Fitting a minibinder to a DUF306 protein

A methionine sits in a surface loop of the DUF306 domain-containing protein from Micrococcaceae, flanked by a glutamine and a tyrosine. That loop and the nearby strands form the site for an 84-residue helical minibinder. Every structure and binding effect described here is a computational prediction, with no experimental measurement behind it.

Target sequence: MKRLAGLMAAGALALGLAACGSSSGPAEQAPASPDGTWGTEAEGQPWMNLGSDGKISGSDGCNNLIGQWTEKDGTVDFGAMGSTQMYCEGVDSWLGGAATATISGDKMTFSDAKGDQIGTLTRSK

Starting binder: MSEEELRFLMKGTVKNAAYGKEEKKVAKKYLKRLEKAKSKEELLKVFEEAFLEFYEIAKRKGKADSRLKRMKKDLEFYKNVVNN

The two are predicted to dock like this:
């Protein structure tokens, strides 16, 4: 913890010169890491775990999903995902169509291969 | 596809195929056996046994088998993964 940080409630320069901006954690959040679990790991719910090893596992609420992920310039890329082929009446299985995602705070926003947004998940771990 | 990925997918199919109390007890048994399997070949054998047991339950109850049809599609996919 940086005691100075608390600081500095006076607010640093807009650019946060190196001396002020590097560690005084202003209201600025730490950069969100993609690894972790997104969504609630529960029956019938979409969720995805992004492993630090670059692998994913998850469920679209009906089918289990596997694949890989990488990150470039704040965008997560899922590549081709594999899944089981079960059917679940009443389940919106949109997560299986994800190709990319972006992160803002505790929220991951997913897009399909065409670039259209298809849904969001909230970090749970 | 890795052994761990195959195990994860197979567990998903078994969970999804279990509708009632009896089927869920059977699924719990096979989920434990899938977790302990030590090869892709062993995983496939365990999964085939699970399918047969679900099939026998459905046969006894005289029920239409849309989920067993889909489980059979997954079984054929898993056979291809292990054998090719």
């Amino acid at each position: 913890m940086k005691r100075l940080a608390g600081l500095m409630a006076a607010g640093a320069l807009a650019l946060g010169l190196a001396a002020c901006g590097s560690s005084s954690g202003p209201a600025e959040q730490a950069p969100a890491s993609p690894d972790g679990t997104w969504g609630t790991e529960a029956e019938g719910q979409p969720w995805m775990n992004l492993g630090s090893d670059g692998k994913i596992s998850g469920s679209d609420g009906c089918n289990n999903l596997i694949g890989q992920w990488t990150e470039k310039d704040g965008t997560v890329d899922f590549g081709a995902m594999g899944s089981t082929q079960m059917y679940c009446e009443g389940v919106d299985s949109w997560l299986g169509g994800a190709a990319t995602a972006t992160i803002s705070g505790d929220k991951m926003t997913f897009s399909d291969a065409k670039g259209d947004q298809i849904g969001t998940l909230t970090r749970s771990k | 596809m890795s052994e761990e990925e195959l195990r994860f997918l197979m567990k998903g199919t078994v969970k999804n195929a279990a509708y009632g109390k009896e089927e869920k007890k059977v699924a719990k048994k096979y989920l434990k056996r899938l977790e302990k399997a030590k090869s892709k070949e062993e995983l496939l054998k365990v999964f085939e046994e699970a399918f047969l047991e679900f099939y026998e339950i459905a046969k006894r109850k005289g029920k239409a088998d849309s989920r067993l049809k889909r489980m059979k599609k997954d079984l054929e996919f898993y056979k291809n993964v292990v054998n090719n």

On helix 1 of the binder, F8 lies against the target's W47, S57, G58, N64 and I66, with a backbone hydrogen bond to N64. The binder's M1, E5 and L9 also meet target I66, while N16 reaches the methionine, target M86. From helix 4, R70 and D74 engage the same loop. Each mutant is made from, and compared with, the best design so far, called the baseline.

What happens when G12Q, N16W and Y78F are made together?

Result: Predicted binding is reduced. In the baseline, N16 hydrogen-bonds to the backbone of target C62 and rests on M86, while G12 and Y78 only graze the target's N64 and T84, respectively. The mutant cannot be placed confidently. Two larger side chains on helix 1 may crowd the interface, though no single mutation can be blamed.

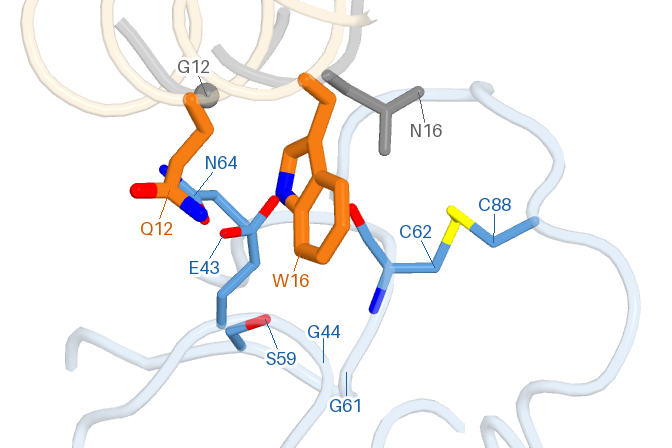
N16W and G12Q laid onto the baseline pose, with old side chains in gray, new ones in orange, and target residues including C62, N64 and C88 in blue. In every panel, a dashed line is a polar contact in that particular model; the description keeps to bonds found in a majority of the models.

What does L9N do on helix 1?

Result: It reduces predicted binding. Leucine lies against the target's N64, I66, S83 and T84, and with asparagine no reliable binding pose emerges. The two side chains are similar in size, so the likely cost is putting a polar amide where a nonpolar surface fits.

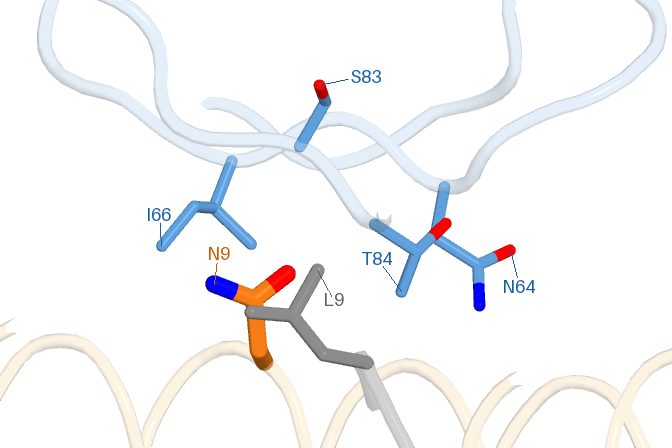
L9N beside target N64, I66, S83 and T84.

How does E5T fare, one helical turn earlier?

Result: Predicted binding is reduced. E5 rests against target I66, whereas the threonine mutant has no dependable placement. A short, branched side chain may fail to reproduce that contact, and threonine is also less at home in a helix.

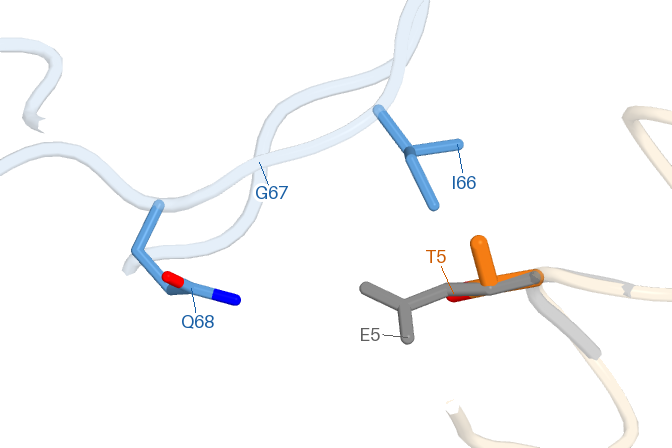
E5T laid onto the baseline pose, near target I66, G67 and Q68.

What about an aromatic ring at the same position, E5F?

Result: This also reduces predicted binding. Phenylalanine might seem a natural partner for the target's hydrophobic I66, yet the model loses confidence in the complex. The contact with I66 alone does not explain why glutamate does better.

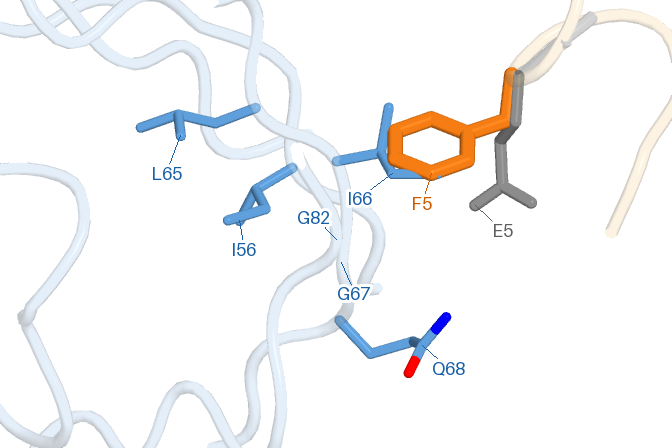
E5F laid onto the baseline pose, near target L65, I66 and G82.

How does the binder respond to M1V, F8H and M71V?

Result: Its predicted binding is reduced. Beforehand, M1 touches target I66, M71 brushes target M86, and F8 spans the strands from target W47 to I66. Afterwards the pose is uncertain. A smaller, more polar ring at position 8 is a plausible cause, but that mutation is not tested alone.

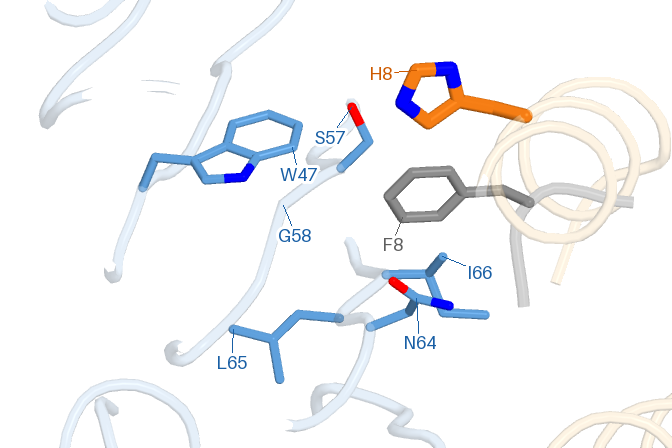
F8H among target W47, S57, G58, N64 and I66.

What comes of combining F8L, L9Y and K73R?

Result: The combination reduces predicted binding, and no convincing pose remains. Leucine removes the ring that lies against target W47, while tyrosine adds bulk near target I66 and T84. K73 only skims target Q85, so the reshaped helix 1 pair is the likelier explanation, although the effects cannot be separated.

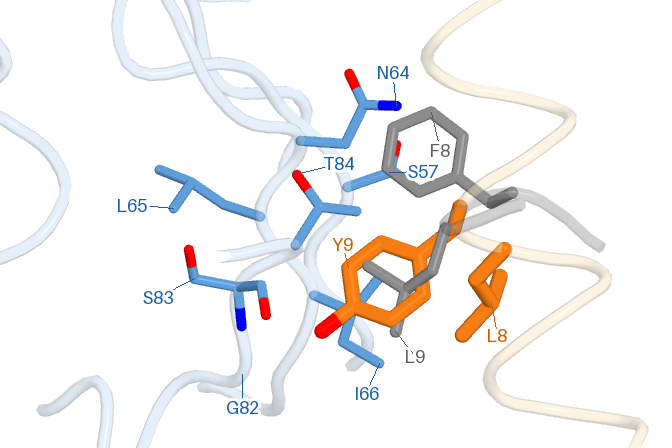
L9Y and F8L near target S57, N64, I66 and T84.

On helix 4, what is the effect of D74H?

Result: Predicted binding is reduced. D74 hydrogen-bonds to the backbone of target Q85, and the histidine mutant cannot be positioned with confidence. A carboxylate is a good partner for a backbone NH, and a bulkier, mostly neutral ring probably cannot stand in for it.

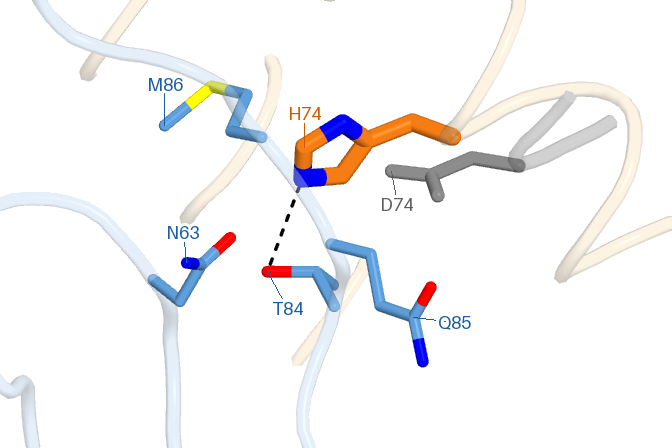
D74H beside target T84, Q85 and M86.

Back on helix 1, what does N16A do?

Result: Predicted binding is greatly improved, and this mutant becomes the baseline. Alanine gives up the hydrogen bond to the backbone of target C62 but still touches M86. Elsewhere, binder M71 now settles against target M86, and L9 loses its contact with target S83. A small side chain may let the helices sit more comfortably around the methionine, which could be worth more than a hydrogen bond that must compete with water.

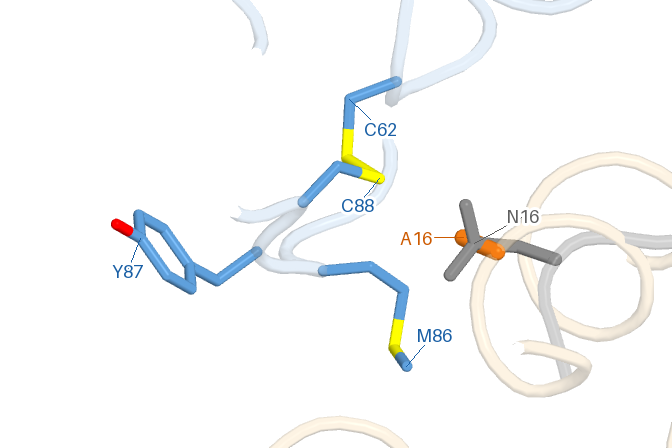
N16A near target C62, M86, Y87 and C88.

With A16 in place, how do E5I, L9D and D74Y fare?

Result: They sharply reduce predicted binding, leaving no trustworthy pose. The original E5 and L9 lie against target I66, and D74 touches target T84 while bonding to the Q85 backbone. Burying a charge at position 9 or losing the carboxylate at 74 could each be costly, and position 5 may contribute too.

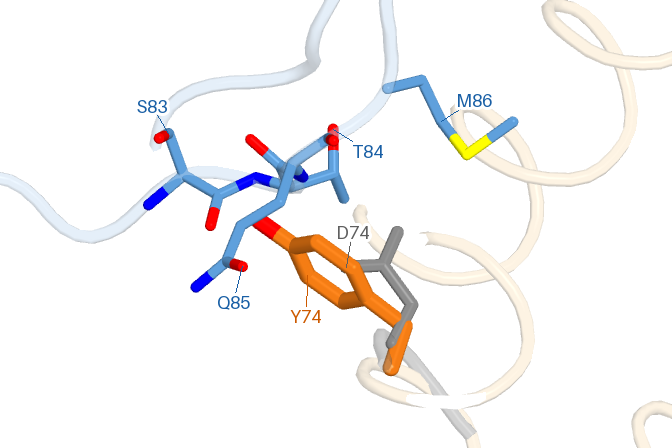
D74Y laid onto the baseline pose, near target S83, T84, Q85 and M86.

What if E5R reverses the charge at position 5?

Result: Predicted binding is greatly reduced. Where glutamate rests on target I66, arginine leaves the whole placement in doubt. Charge reversal is unlikely to be the full story, because neutral threonine and phenylalanine also do worse than glutamate.

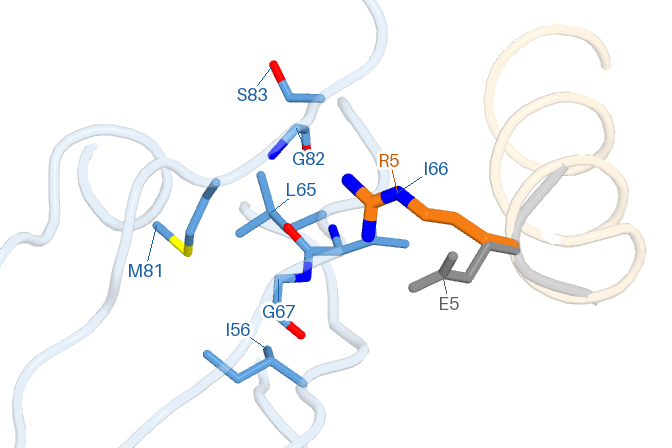
E5R laid onto the baseline pose, near target I66, M81 and S83.

What do the neighbouring mutations D74E and L75M do?

Result: Together they improve predicted binding, and both join the baseline. E74 keeps the contact with target T84 and the hydrogen bond to the Q85 backbone, and now also lies against Q85. Position 75 has no consistent target contact as either leucine or methionine. Glutamate's extra reach is a reasonable explanation, but an indirect contribution from M75 cannot be excluded.

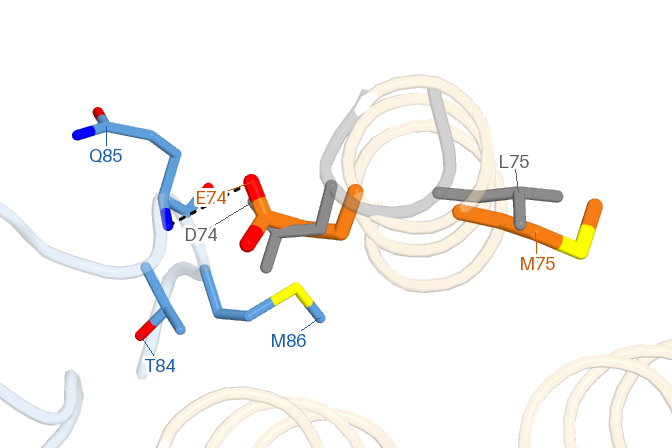
D74E and L75M with target T84, Q85 and M86.

How does the pairing of A16H and R67F turn out?

Result: Predicted binding is strongly reduced. H16 still touches target M86, but F67 loses arginine's glancing contacts with target M86, Y87 and E89. Binder R70 also loses its hydrogen bond to the target's Q85 backbone and its contacts with M86 and Y87, while binder M1 gains a contact with target I66. Either mutation, or both, may be shifting helix 4 off the loop.

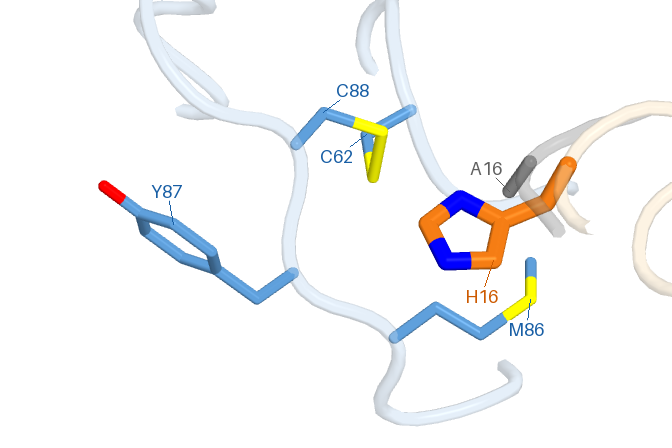
A16H near target C62, M86, Y87 and C88.

And A16Y on its own?

Result: There is a large reduction in predicted binding. Tyrosine keeps alanine's contact with target M86, extends to Y87 and C88, and hydrogen-bonds to the Y87 backbone. Binder M1 also picks up target I66. These added contacts do not explain the loss, though fitting a large ring here may strain the complex.

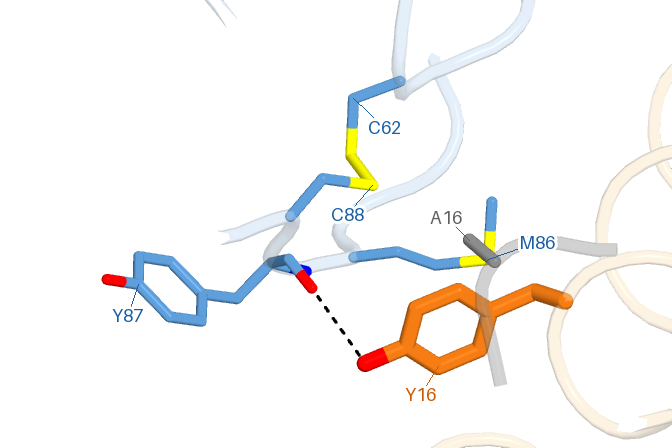
A16Y beside target C62, M86, Y87 and C88.

What does an acidic side chain, A16D, do there?

Result: It greatly reduces predicted binding. Alanine offers target M86 a methyl group, while aspartate brings a charge to that nonpolar side chain, and no reliable pose is found. Taken together, the variants at position 16 suggest a preference for something both small and nonpolar.

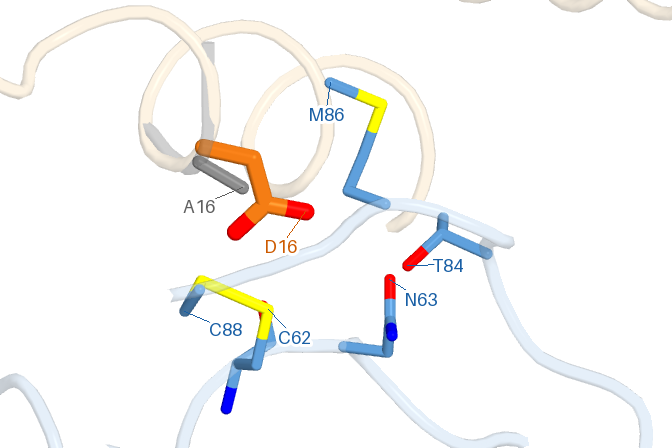
A16D laid onto the baseline pose, near target C62, N63 and M86.

What follows from E5N with R67L?

Result: Predicted binding is much reduced. N5 still touches target I66, L67 loses arginine's light contacts with the target loop, and E74 gains a contact with target M86. Such modest changes do not readily explain so large a drop. Asparagine's poor fit to helices may contribute, but neither mutation is isolated.

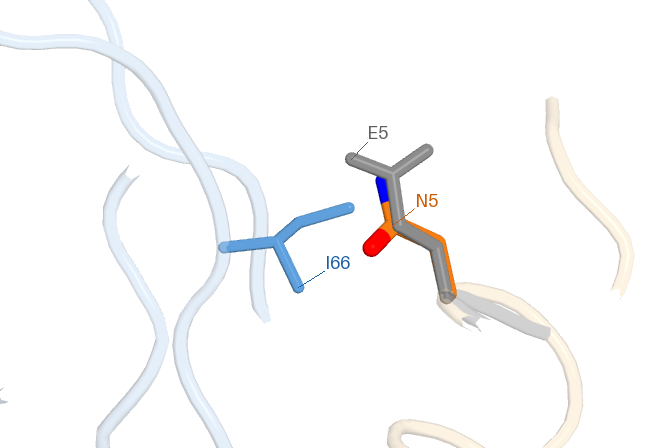
E5N next to target I66.

How do T13S, R60K and R70D behave as a set?

Result: The set greatly reduces predicted binding. T13 rests on target M86, whereas serine, lacking the methyl group, only grazes T84 and M86. D70 keeps target M86 but loses arginine's contact with Y87 and its hydrogen bond to the Q85 backbone. Binder E74 gains target M86, and position 60 makes no lasting contact either way. Thinner coverage of the loop may be responsible, through position 13, position 70 or both.

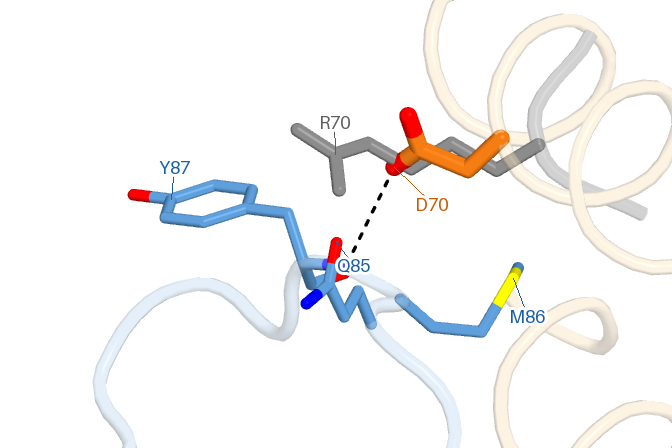
R70D beside target Q85, M86 and Y87.

What does S66R do on helix 4?

Result: Predicted binding is essentially unchanged, so the baseline keeps serine. S66 has no regular contact with the target, while the longer arginine reaches target Y87. The new contact may only just repay the cost of restraining a flexible side chain.

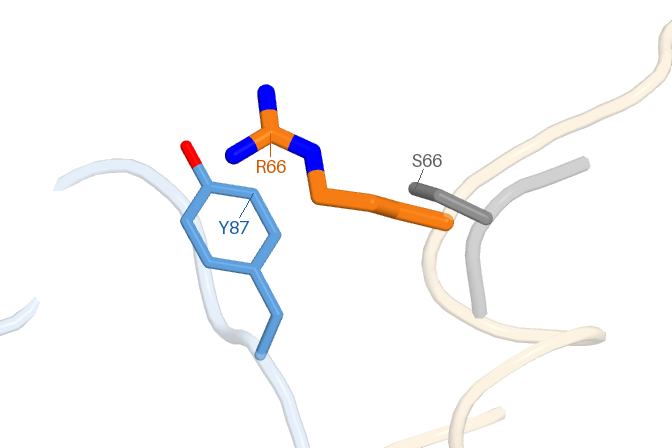
S66R next to target Y87.

What happens when S66R is combined with R70D and Y78F?

Result: Predicted binding is improved, and all three mutations are kept. R66 again reaches target Y87. D70 stays on target M86 and trades arginine's Y87 contact and Q85 backbone bond for a hydrogen bond to the Y87 backbone. F78 rests on target T84, which tyrosine hardly touches. Each mutation has appeared before without a gain, so context seems to matter. R66, a helical turn from D70, might help orient its carboxylate, but the credit belongs to the set.

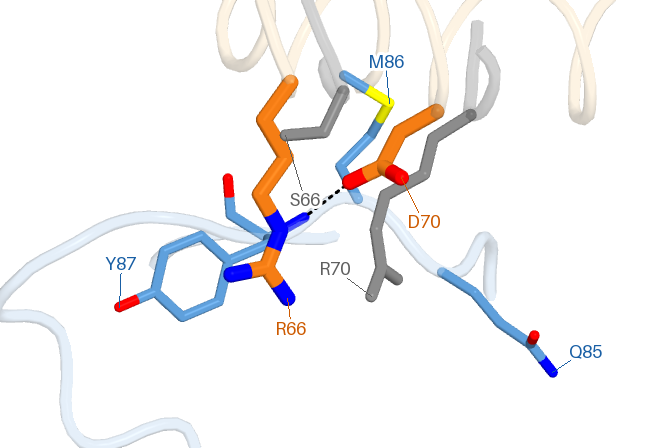
R70D and S66R with target Q85, M86 and Y87.

This mutant is the best design overall, carrying N16A, S66R, R70D, D74E, L75M and Y78F. Its interface is confidently modelled, and its predicted binding is greatly improved over the start.

Final binder: MSEEELRFLMKGTVKAAAYGKEEKKVAKKYLKRLEKAKSKEELLKVFEEAFLEFYEIAKRKGKADRRLKDMKKEMEFFKNVVNN

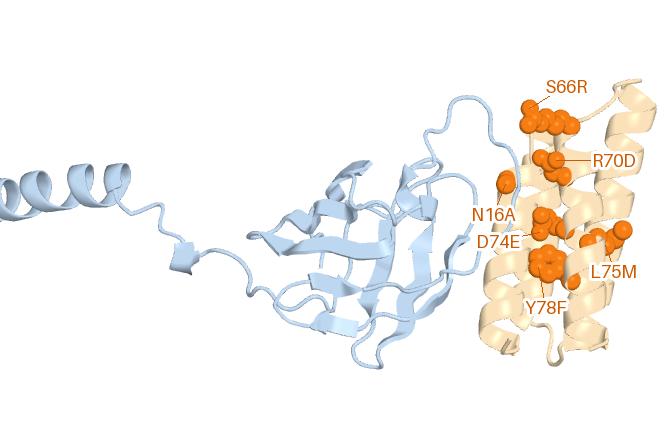
The whole final complex, with the target in pale blue, the binder in pale orange, and side chains that differ from the start as orange spheres.

On the target's strands, the predictions favor a binder with phenylalanine at position 8, spanning target W47 to I66, and leucine at 9, against target N64, I66 and T84. They also favor glutamate at 5, for reasons its contact with target I66 leaves unclear. In the final model, binder K24 adds a salt bridge to target E43, although no mutant tests it.

Around target M86, they favor a small alanine at binder position 16, accompanied by T13 and M71. The loop's backbone is met by binder carboxylates, E74 at target Q85 and D70 at target Y87. D70 is favored in the company of R66 and F78, which lie against target Y87 and T84, respectively. The predictions argue against bulky or polar side chains at 16, polar ones at 9, rings at 74, and replacing E5 or, less certainly, F8. At this site, an extra contact or hydrogen bond is no guarantee of improved predicted binding.